# Reading a charged, proline-lined surface with a nanobody

The molybdenum cofactor carrier from Geobacteraceae offers a binder a patchwork of charge. Acids (D20, D24, E40, D41, E133) lie among bases (K38, R132, K135, R142), with P45, I47, Y58, F136, P137 and Y141 supplying greasy or aromatic surface between them. The chemical problem is to set opposite charges against each other while keeping close contact with the rest.

Everything below, poses and outcomes alike, was computed by structure prediction, not measured, and may not reflect real binding.

The target sequence, which may be one domain of the protein: MMLKKVISGGQTGVDRAGLDAAMDAGIPVGGCCPKGRKSEDGTIPDIYPLQELSTTQYHIRTEKNVVESDGTLILNKGPLTQGTKATYEYTQQHHKAYLIVQLDAEQMIDPAQVVRWIEGQQIRVLNVAGPRESKFPEGIYREASLYLGKVFSMLKEDH

The binder is a nanobody of 120 residues. Starting sequence: QVQLQESGGGLVQPGGSLRLSCAASGSISSGTIMGWYRQAPGKQREQVATIGGNPSTEYADSVKGRFTISRDNAKNTVYLQMNSLKPEDTAVYYCNALDPRRPAPGRNSWGQGTQVTVSS

The predicted pose of the binder on its target:
């Protein structure tokens, strides 16, 4: 399997789903988090092996995760806003590979298309980003976890 | 199980102010995110403001600088101070308590909503 590591910022919602789905698939995880291991639900649990930065600012953590990955997968609902928009903007600024999966689109990019993108871009370190749970309290974490579970399962089958 | 009761809605002229309150019953964990969401007729519910752990706050762009969320832990109450109100702020405002570490059904609690109408 070409993919060697999944990283995120450890925030609730899509960030946490990316780490959990990767861990469930046996893929190493990492990434950077703000000073104090900050997230909207308090302190990021120690089970997530994230590098704590010297700053409390989310956007600095976000930029570092974009730059230190081979590509960024954004799982999004509604318009790009707040930290998710910042992630997209950092991919543009740093000329990094990205893919946006709009989970609420009529014709959503399916997991097989994500697999082909990962392989086609030769991504070894994948950054996963998207809204925090409070943005969509009806459950973007669960939706992202199910989606990414399919992606990572397909990657393992391809050897 | 958390129960939420909103109050403070009403009719106000453009440029006016309102303060919404959301009283929570029961214990709220330190990781619980409290927030205000609104829904105008024919539109999807949208986030207005949230206050979470490490008491970080987040605001929708459309209300930033005009609305302030705050929390009184002693009273188990969350407030939304709404200043410089505009007709586009007209909606039913809902309080929400989200514990993302808790499995359903206790993960997510909604209040009944309070109407805010901004009209001449």
């Amino acid at each position: 399997m070409m993919l060697k590591k999944v990283i995120s910022g450890g925030q609730t919602g899509v960030d946490r789903a990316g780490l959990d789905a990767a861990m469930d698939a046996g893929i190493p995880v990492g990434g950077c988090c703000p000073k104090g291991r900050k997230s909207e639900d308090g302190t990021i649990p120690d089970i997530y092996p994230l590098q704590e930065l010297s700053t409390t600012q989310y956007h600095i953590r976000t930029e570092k995760n974009v730059v230190e990955s081979d590509g960024t997968l954004i799982l999004n609902k509604g318009p790009l806003t707040q930290g998710t928009k910042a992630t997209y903007e950092y991919t543009q600024q740093h000329h990094k590979a990205y893919l946006i999966v709009q989970l609420d689109a009529e014709q959503m990019i399916d997991p097989a298309q994500v697999v082909r993108w990962i392989e086609g871009q030769q991504i070894r370190v994948l950054n996963v980003a998207g809204p925090r749970e409070s943005k969509f309290p009806e459950g973007i974490y669960r939706e992202a976890s199910l989606y990414l579970g399919k992606v990572f399962s397909m990657l393992k089958e391809d050897h | 199980q958390v129960q939420l009761q909103e109050s403070g809605g009403g009719l106000v002229q453009p440029g006016g102010s309102l303060r919404l309150s959301c009283a929570a019953s029961g214990s709220i964990s330190s990781g619980t995110i409290m927030g205000w969401y609104r829904q105008a007729p024919g539109k999807q519910r949208e986030q207005v403001a949230t206050i979470g752990g490490n008491p970080s706050t987040e605001y929708a762009d459309s209300v930033k600088g005009r609305f302030t969320i705050s929390r009184d832990n002693a009273k188990n109450t969350v407030y939304l101070q709404m200043n410089s109100l505009k007709p586009e702020d007209t909606a039913v405002y809902y309080c929400n308590a989200l514990d993302p570490r808790r499995p359903a059904p206790g993960r997510n609690s909604w209040g009944q909503g309070t109407q805010v109408t901004v009209s001449s």

Residues are numbered straight along each chain as shown. In the starting model, binder I33 (CDR1) lay against target E40 and D41. In CDR2, G53 shared a backbone-to-backbone H-bond with E40, the N54 side chain reached the backbone of G42, and E58 formed a salt bridge with R132. In CDR3, L98 sat on E133, S134 and P137, R101 paired with D41, and R107 paired with E133. This was the first working design.

## CDR1, CDR2 and CDR3 around the E40–D41 loop

Round 1 combined I33→K, N54→W and E58→N. This variant was predicted to be a much weaker binder than the working design, which stayed as it was. I33 had touched E40 and D41, N54 had contacted K38 and G42, and E58 had paired with R132; the model could not place any of the replacements reliably. Losing the negative charge opposite R132 may have contributed, though the three mutations were not separated.

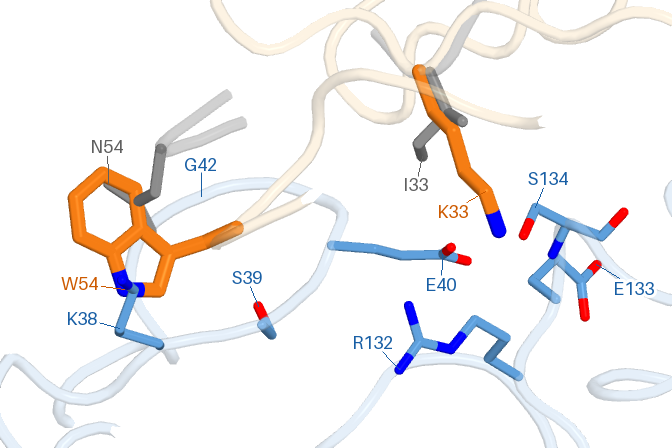
Close-up of I33→K and N54→W laid onto the earlier design's pose, with the old side chains gray, the new ones orange and target residues including E40, G42 and E133 blue. The close-ups each come from a single predicted structure, whose polar contacts are dashed; some don't hold up in repeat predictions, and the text doesn't count them.

Round 2 combined I33→L, T50→N and L98→I. Per the model, the trio very probably impairs recognition of the target, and by a wide margin, so the working design was kept. I33 had rested on E40 and D41, L98 on E133, S134 and P137, while T50 only grazed S134. No trustworthy new contacts emerged, and since two of the swaps were between similar greasy residues, the contacts do not explain so large a drop.

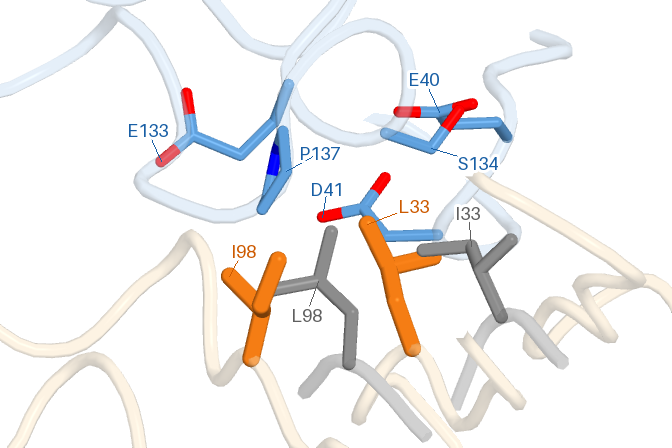
Close-up of I33→L and L98→I, with target residues E40, D41, E133, S134 and P137.

Round 3 combined I33→Q, N54→Q and R101→H. Placed in the working design, they shifted predicted binding strongly in the unfavorable direction, and none was carried forward. The R101 side chain had formed a salt bridge with D41, H-bonds to the backbone of D41 and T43, and a contact with P45, despite sitting near the like-charged R16. The new pose was too uncertain to show what replaced these. Histidine usually carries less positive charge than arginine, which may have weakened the pairing with D41.

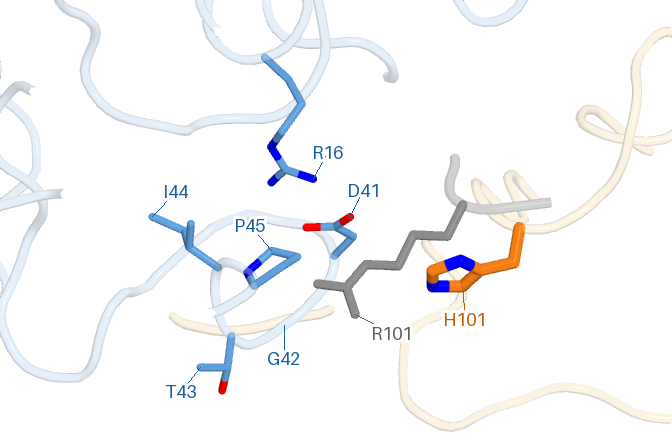
Close-up of R101→H laid onto the earlier design's pose, with target residues R16, D41, T43 and P45 among those drawn.

Round 4 combined G53→Y, R101→S and N108→I. Taken together, they appeared in the prediction to disfavor binding strongly, and the working design stood. G53 had held E40 through its backbone, R101 had held D41, and N108 had lain against P137. None of the three new residues had a dependable position. Serine has no charge to offer D41, a plausible part of the loss.

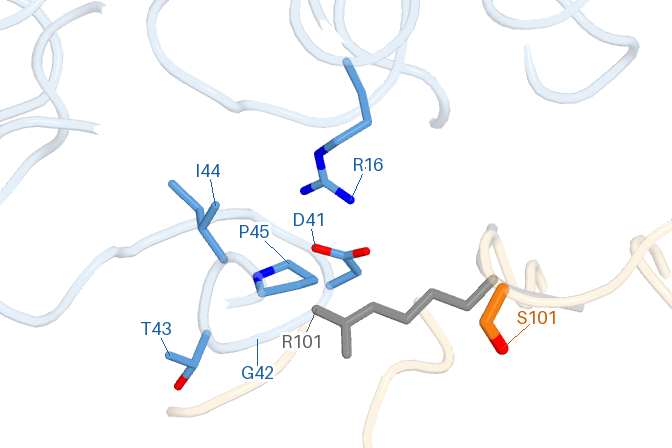
Close-up of R101→S, with target residues R16, D41, T43 and P45 among those drawn.

Round 5 combined G53→D, P100→Y and R101→G. My guess from the model is that this set weakens binding greatly; the working design did not change. P100 had touched T12, D41 and E133, beside the R101 contacts and the G53 backbone bond. The modelled interface was again too unsure to read. Glycine has no side chain with which to replace arginine's reach and charge, which may be one reason.

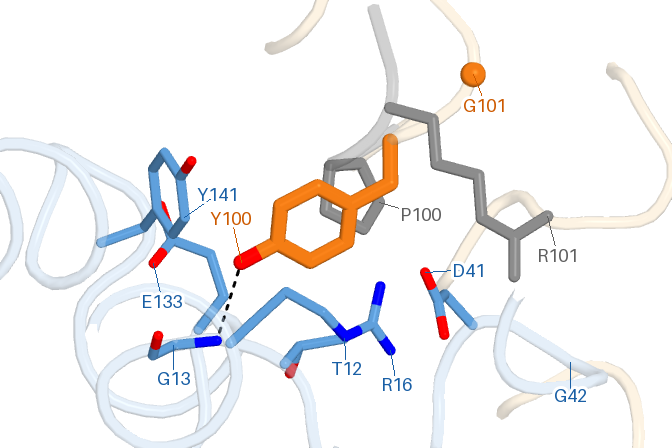
Close-up of P100→Y and R101→G, with target residues T12, D41, E133 and Y141 among those drawn.

## CDR2 facing K38, Y58 and R132

Round 6 paired E58→R with R107→W. The double variant was predicted to be a far weaker binder than the working design, which was retained. E58 had formed its salt bridge with R132, and R107 had formed one with E133. Neither new side chain settled into a believable place. Arginine at 58 would put like charge against R132, a likely contributor.

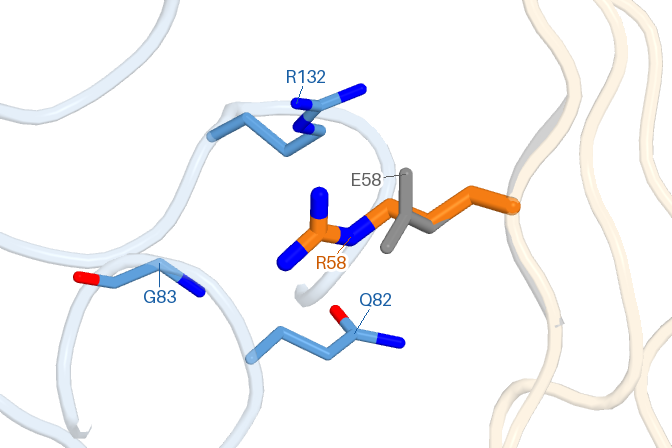
Close-up of E58→R laid onto the earlier design's pose, with target residues Q82, G83 and R132.

Round 7 paired T50→I with N54→S. Per the model, the pair very probably impairs recognition, with a large predicted loss, so neither was kept. T50 had made only slight contact with S134, whereas N54 had touched K38 and H-bonded to the backbone of G42. The prediction gave no firm replacement contacts. Serine is polar but shorter than asparagine, and may not reach as well.

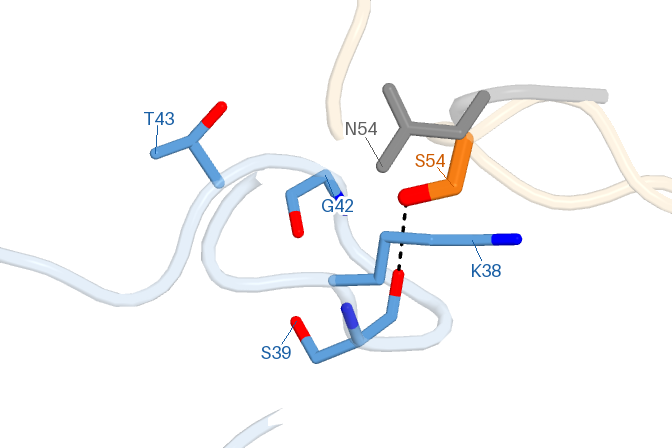
Close-up of N54→S, with target residues K38, S39, G42 and T43.

Round 8 paired S56→I with E58→L. Placed in the working design, they moved predicted binding sharply in the unfavorable direction, and the design was left alone. S56 had done little more than brush Y58, while E58 had held R132. Where the new side chains would sit remained unclear. Leucine cannot supply the charge that R132 had met, which may account for some of the loss.

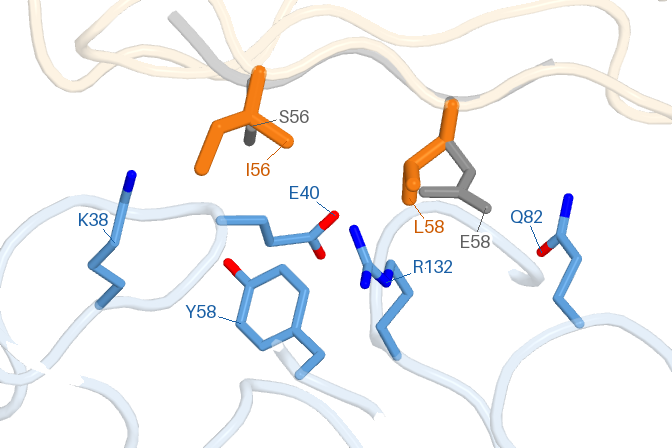
Close-up of S56→I and E58→L laid onto the earlier design's pose, with target residues K38, E40, Y58, Q82 and R132.

Round 9 paired I33→L with N54→A. Taken together, they appeared in the prediction to disfavor binding strongly, and both were dropped. I33 had covered E40 and D41, and N54 had served K38 and G42. The model settled on no clear arrangement for either replacement. Alanine's side chain cannot form an H-bond, so the link to G42 could not be kept that way.

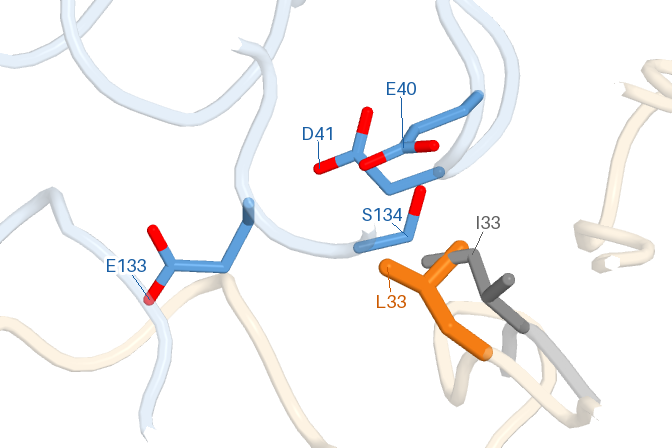
Close-up of I33→L, with target residues E40, D41, E133 and S134.

## R101 and its neighbors

Round 10 paired Y59→L with R101→N. My guess from the model is that they weaken binding, plainly rather than drastically; the working design stayed. Position 59 kept its H-bond to Q82, which comes from the binder's backbone. N101 kept an H-bond to D41 but lost the salt bridge, the bonds to the D41 and T43 backbone, and the P45 contact. Elsewhere Q47 gained an H-bond to R132, while the N54–G42 H-bond, the E58–R132 salt bridge and the P100–T12 contact disappeared. Asparagine is neutral, so it probably could not replace arginine's pairing with D41.

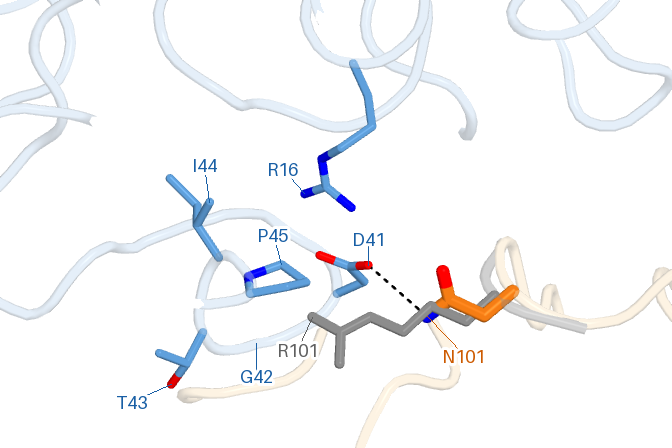
Close-up of R101→N, with target residues R16, D41, T43 and P45 among those drawn.

Round 11 combined G31→L, N96→D and R101→S. The variant was predicted to be a far weaker binder than the working design, which was kept. The binder adopted a different pose. L31 and S101 had no lasting contact with the target, where G31 had lightly touched E40 and D41 and R101 had gripped D41. D96 formed a new salt bridge with R116, but one new charge pair probably did not make up for the contacts given up.

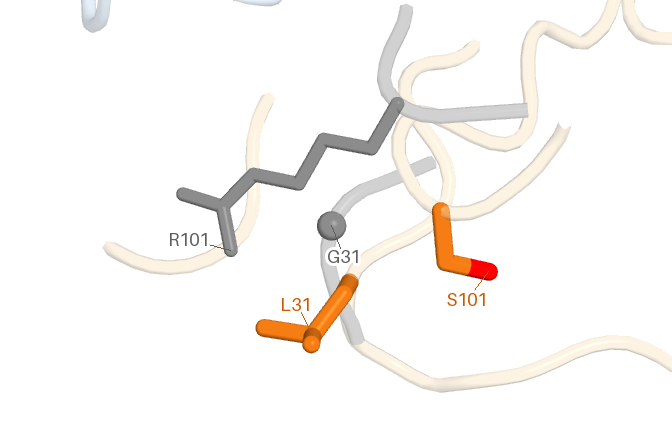
Close-up of G31→L and R101→S with the old binder laid onto the new pose, where no target residue is close enough to be drawn.

Round 12 combined G53→E, N96→K and R101→S. Per the model, this set probably impairs recognition, a plain loss, and the working design went on unchanged. E53 preserved the backbone bond with E40 and also touched G42, and the K96 side chain H-bonded to the backbone of F136 and P137. R45 and T50 gained contacts with P137 and S134. Against that, S101 held nothing, Q47 lost its H-bond to S134, and N54 lost G42. The gains perhaps failed to offset losing the charge at 101.

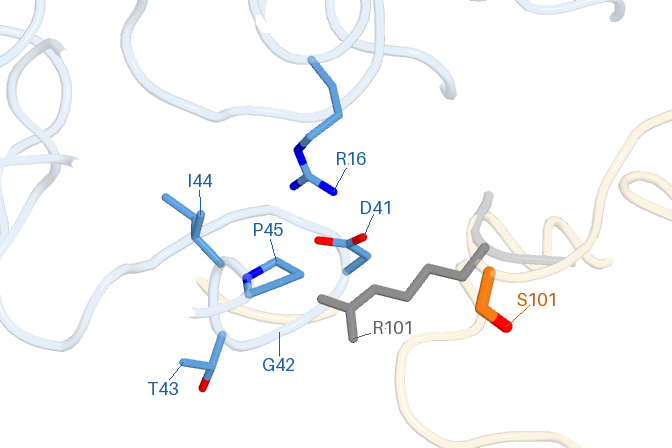
Close-up of R101→S, with target residues R16, D41, T43 and P45 among those drawn.

## CDR2 position 58 and CDR3 position 103

Round 13 paired E58→D with P103→R. Placed in the working design, they shifted predicted binding favorably, a plain gain, and both were carried forward into a new working design. D58 kept the R132 salt bridge and added one with K135 and an H-bond to Q82. P103 had touched nothing; R103 now came lightly near D20, D24 and Y141. Q47 exchanged its S134 bonds for one to K135, T50 reached S134, R107 reached Y141, and N54 let go of K38. A negative charge facing two bases probably helped, but the pair was never split.

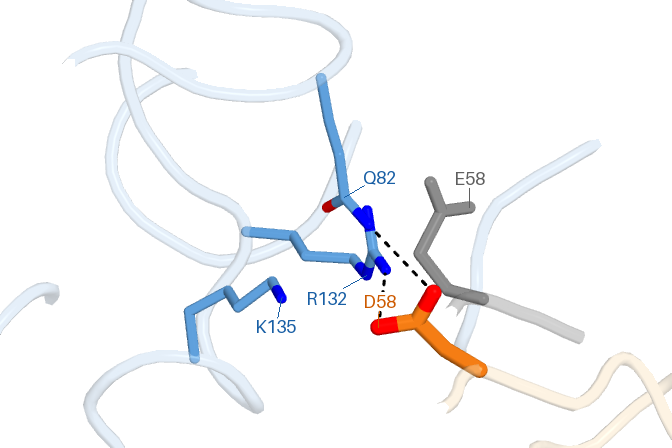
Close-up of E58→D, with target residues Q82, R132 and K135.

Round 14 combined G53→Y, L98→V and R103→H. Taken together, they appeared in the prediction to disfavor binding strongly, so D58 and R103 remained in an unchanged working design. G53 had kept its backbone bond with E40, L98 had covered E133, and R103 had lain near D20 and D24. The replacements could not be located with any certainty. Tyrosine is far bulkier than glycine and may have crowded the E40 loop.

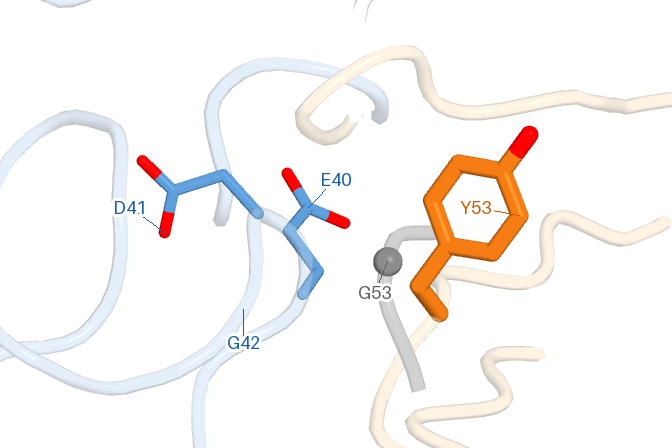
Close-up of G53→Y, with target residues E40, D41 and G42.

## CDR1 and the CDR3 tip

Round 15 combined G31→S, I33→V and P55→G. My guess from the model is that they weaken binding plainly, and none was adopted. S31 made fuller contact with D41, but V33 kept only E40, and position 55 touched nothing before or after. Farther away, salt bridges from R45 to E138 and from D58 to K135 were lost, as was W110's contact with E138. Valine is smaller than isoleucine, which may explain the thinner contact at 33.

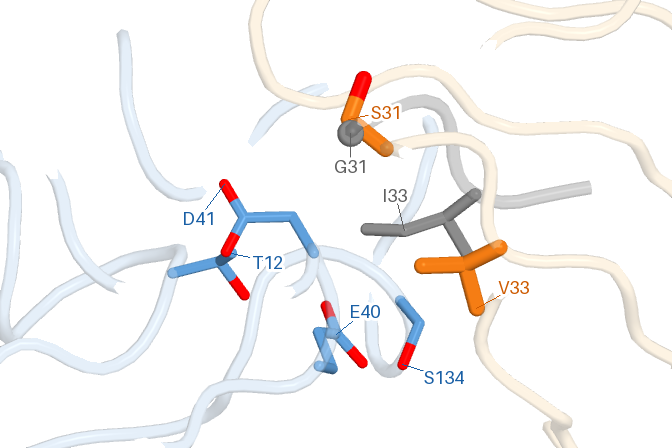
Close-up of G31→S and I33→V, with target residues T12, E40, D41 and S134.

Round 16 paired G31→S with A104→R. The variant was predicted to be a much weaker binder than the working design, which stood. S31 touched D41 as lightly as G31 had, and R104 found no lasting partner. R103 drew closer to D20, but R101 lost its H-bond to the D41 backbone, and R107 lost both its salt bridge with E133 and its contact with Y141. Another positive charge in this arginine-rich loop may have disturbed its neighbors.

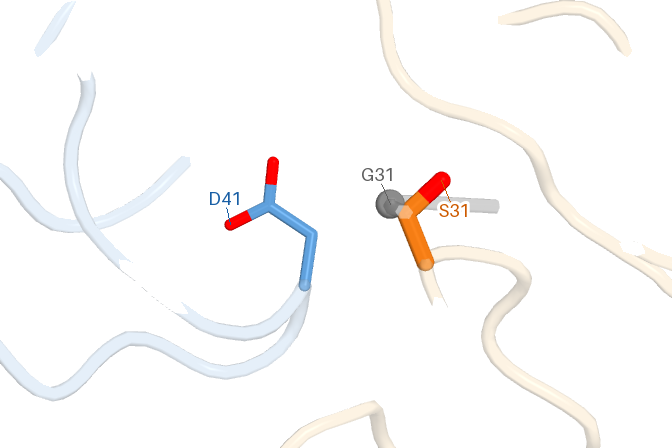
Close-up of G31→S, with target residue D41.

## CDR2 position 56 and the outer CDR3 loop

Round 17 combined S56→E, D99→E and R102→I. Per the model, they probably enhance recognition, a plain gain, and all three entered the working design. S56 had only skimmed E40; E56 contacted and H-bonded to Y58 and formed a salt bridge with R132. E99, like D99, touched nothing, and I102 came lightly near P45 and I47. The pose shifted: R103 now H-bonded to the D20 backbone and R45 met P137, while R45–E138, P100–T12 and the R101–D41 backbone bond were lost. Negative charge at 56 suits R132, a likely but unisolated benefit.

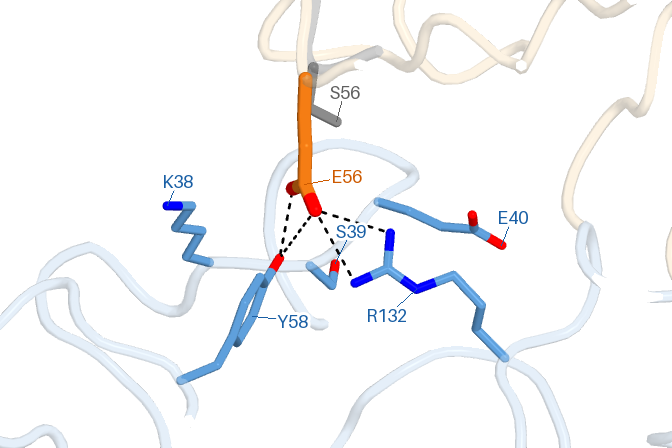
Close-up of S56→E, with target residues K38, S39, E40, Y58 and R132.

## The final design

The design from round 17 was the best overall, predicted to bind far better than the starting nanobody, with a confidently modelled interface. It carries E56, D58, E99, I102 and R103: QVQLQESGGGLVQPGGSLRLSCAASGSISSGTIMGWYRQAPGKQREQVATIGGNPETDYADSVKGRFTISRDNAKNTVYLQMNSLKPEDTAVYYCNALEPRIRAPGRNSWGQGTQVTVSS

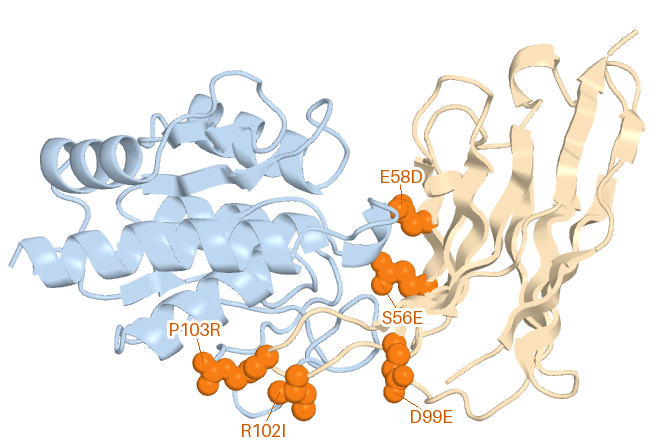
The whole final complex, with the target pale blue, the binder pale orange, and the side chains that differ from the start (E56, D58, E99, I102 and R103) as orange spheres.

## What this target wants from a binder

The predictions favor acids in CDR2 facing R132 and its surroundings. At 58, asparagine, arginine and leucine all appeared in losing sets, while aspartate appeared in a winning one; in the final model D58 holds Q82 and E56 takes the salt bridge with R132. A greasy residue at 56 is best avoided, on the evidence of one mixed round.

They also favor arginine at 103, where the final model shows salt bridges with D20 and D24. Histidine there came in a losing set. Arginine at 104 also did, so more positive charge nearby is not automatically useful.

Around E40 and G42, the advice is to keep I33, G53 and N54: a compact greasy side chain, a residue with no bulk, and a small amide. Every replacement tried at these positions fell in a losing set, but always in company, so the separate costs are unknown. L98 deserves the same caution, since even isoleucine and valine came with large losses.

R101 is less settled. Every set that replaced it did worse, yet the final model shows no notable contact from it. Keeping it is prudent, but its role remains uncertain.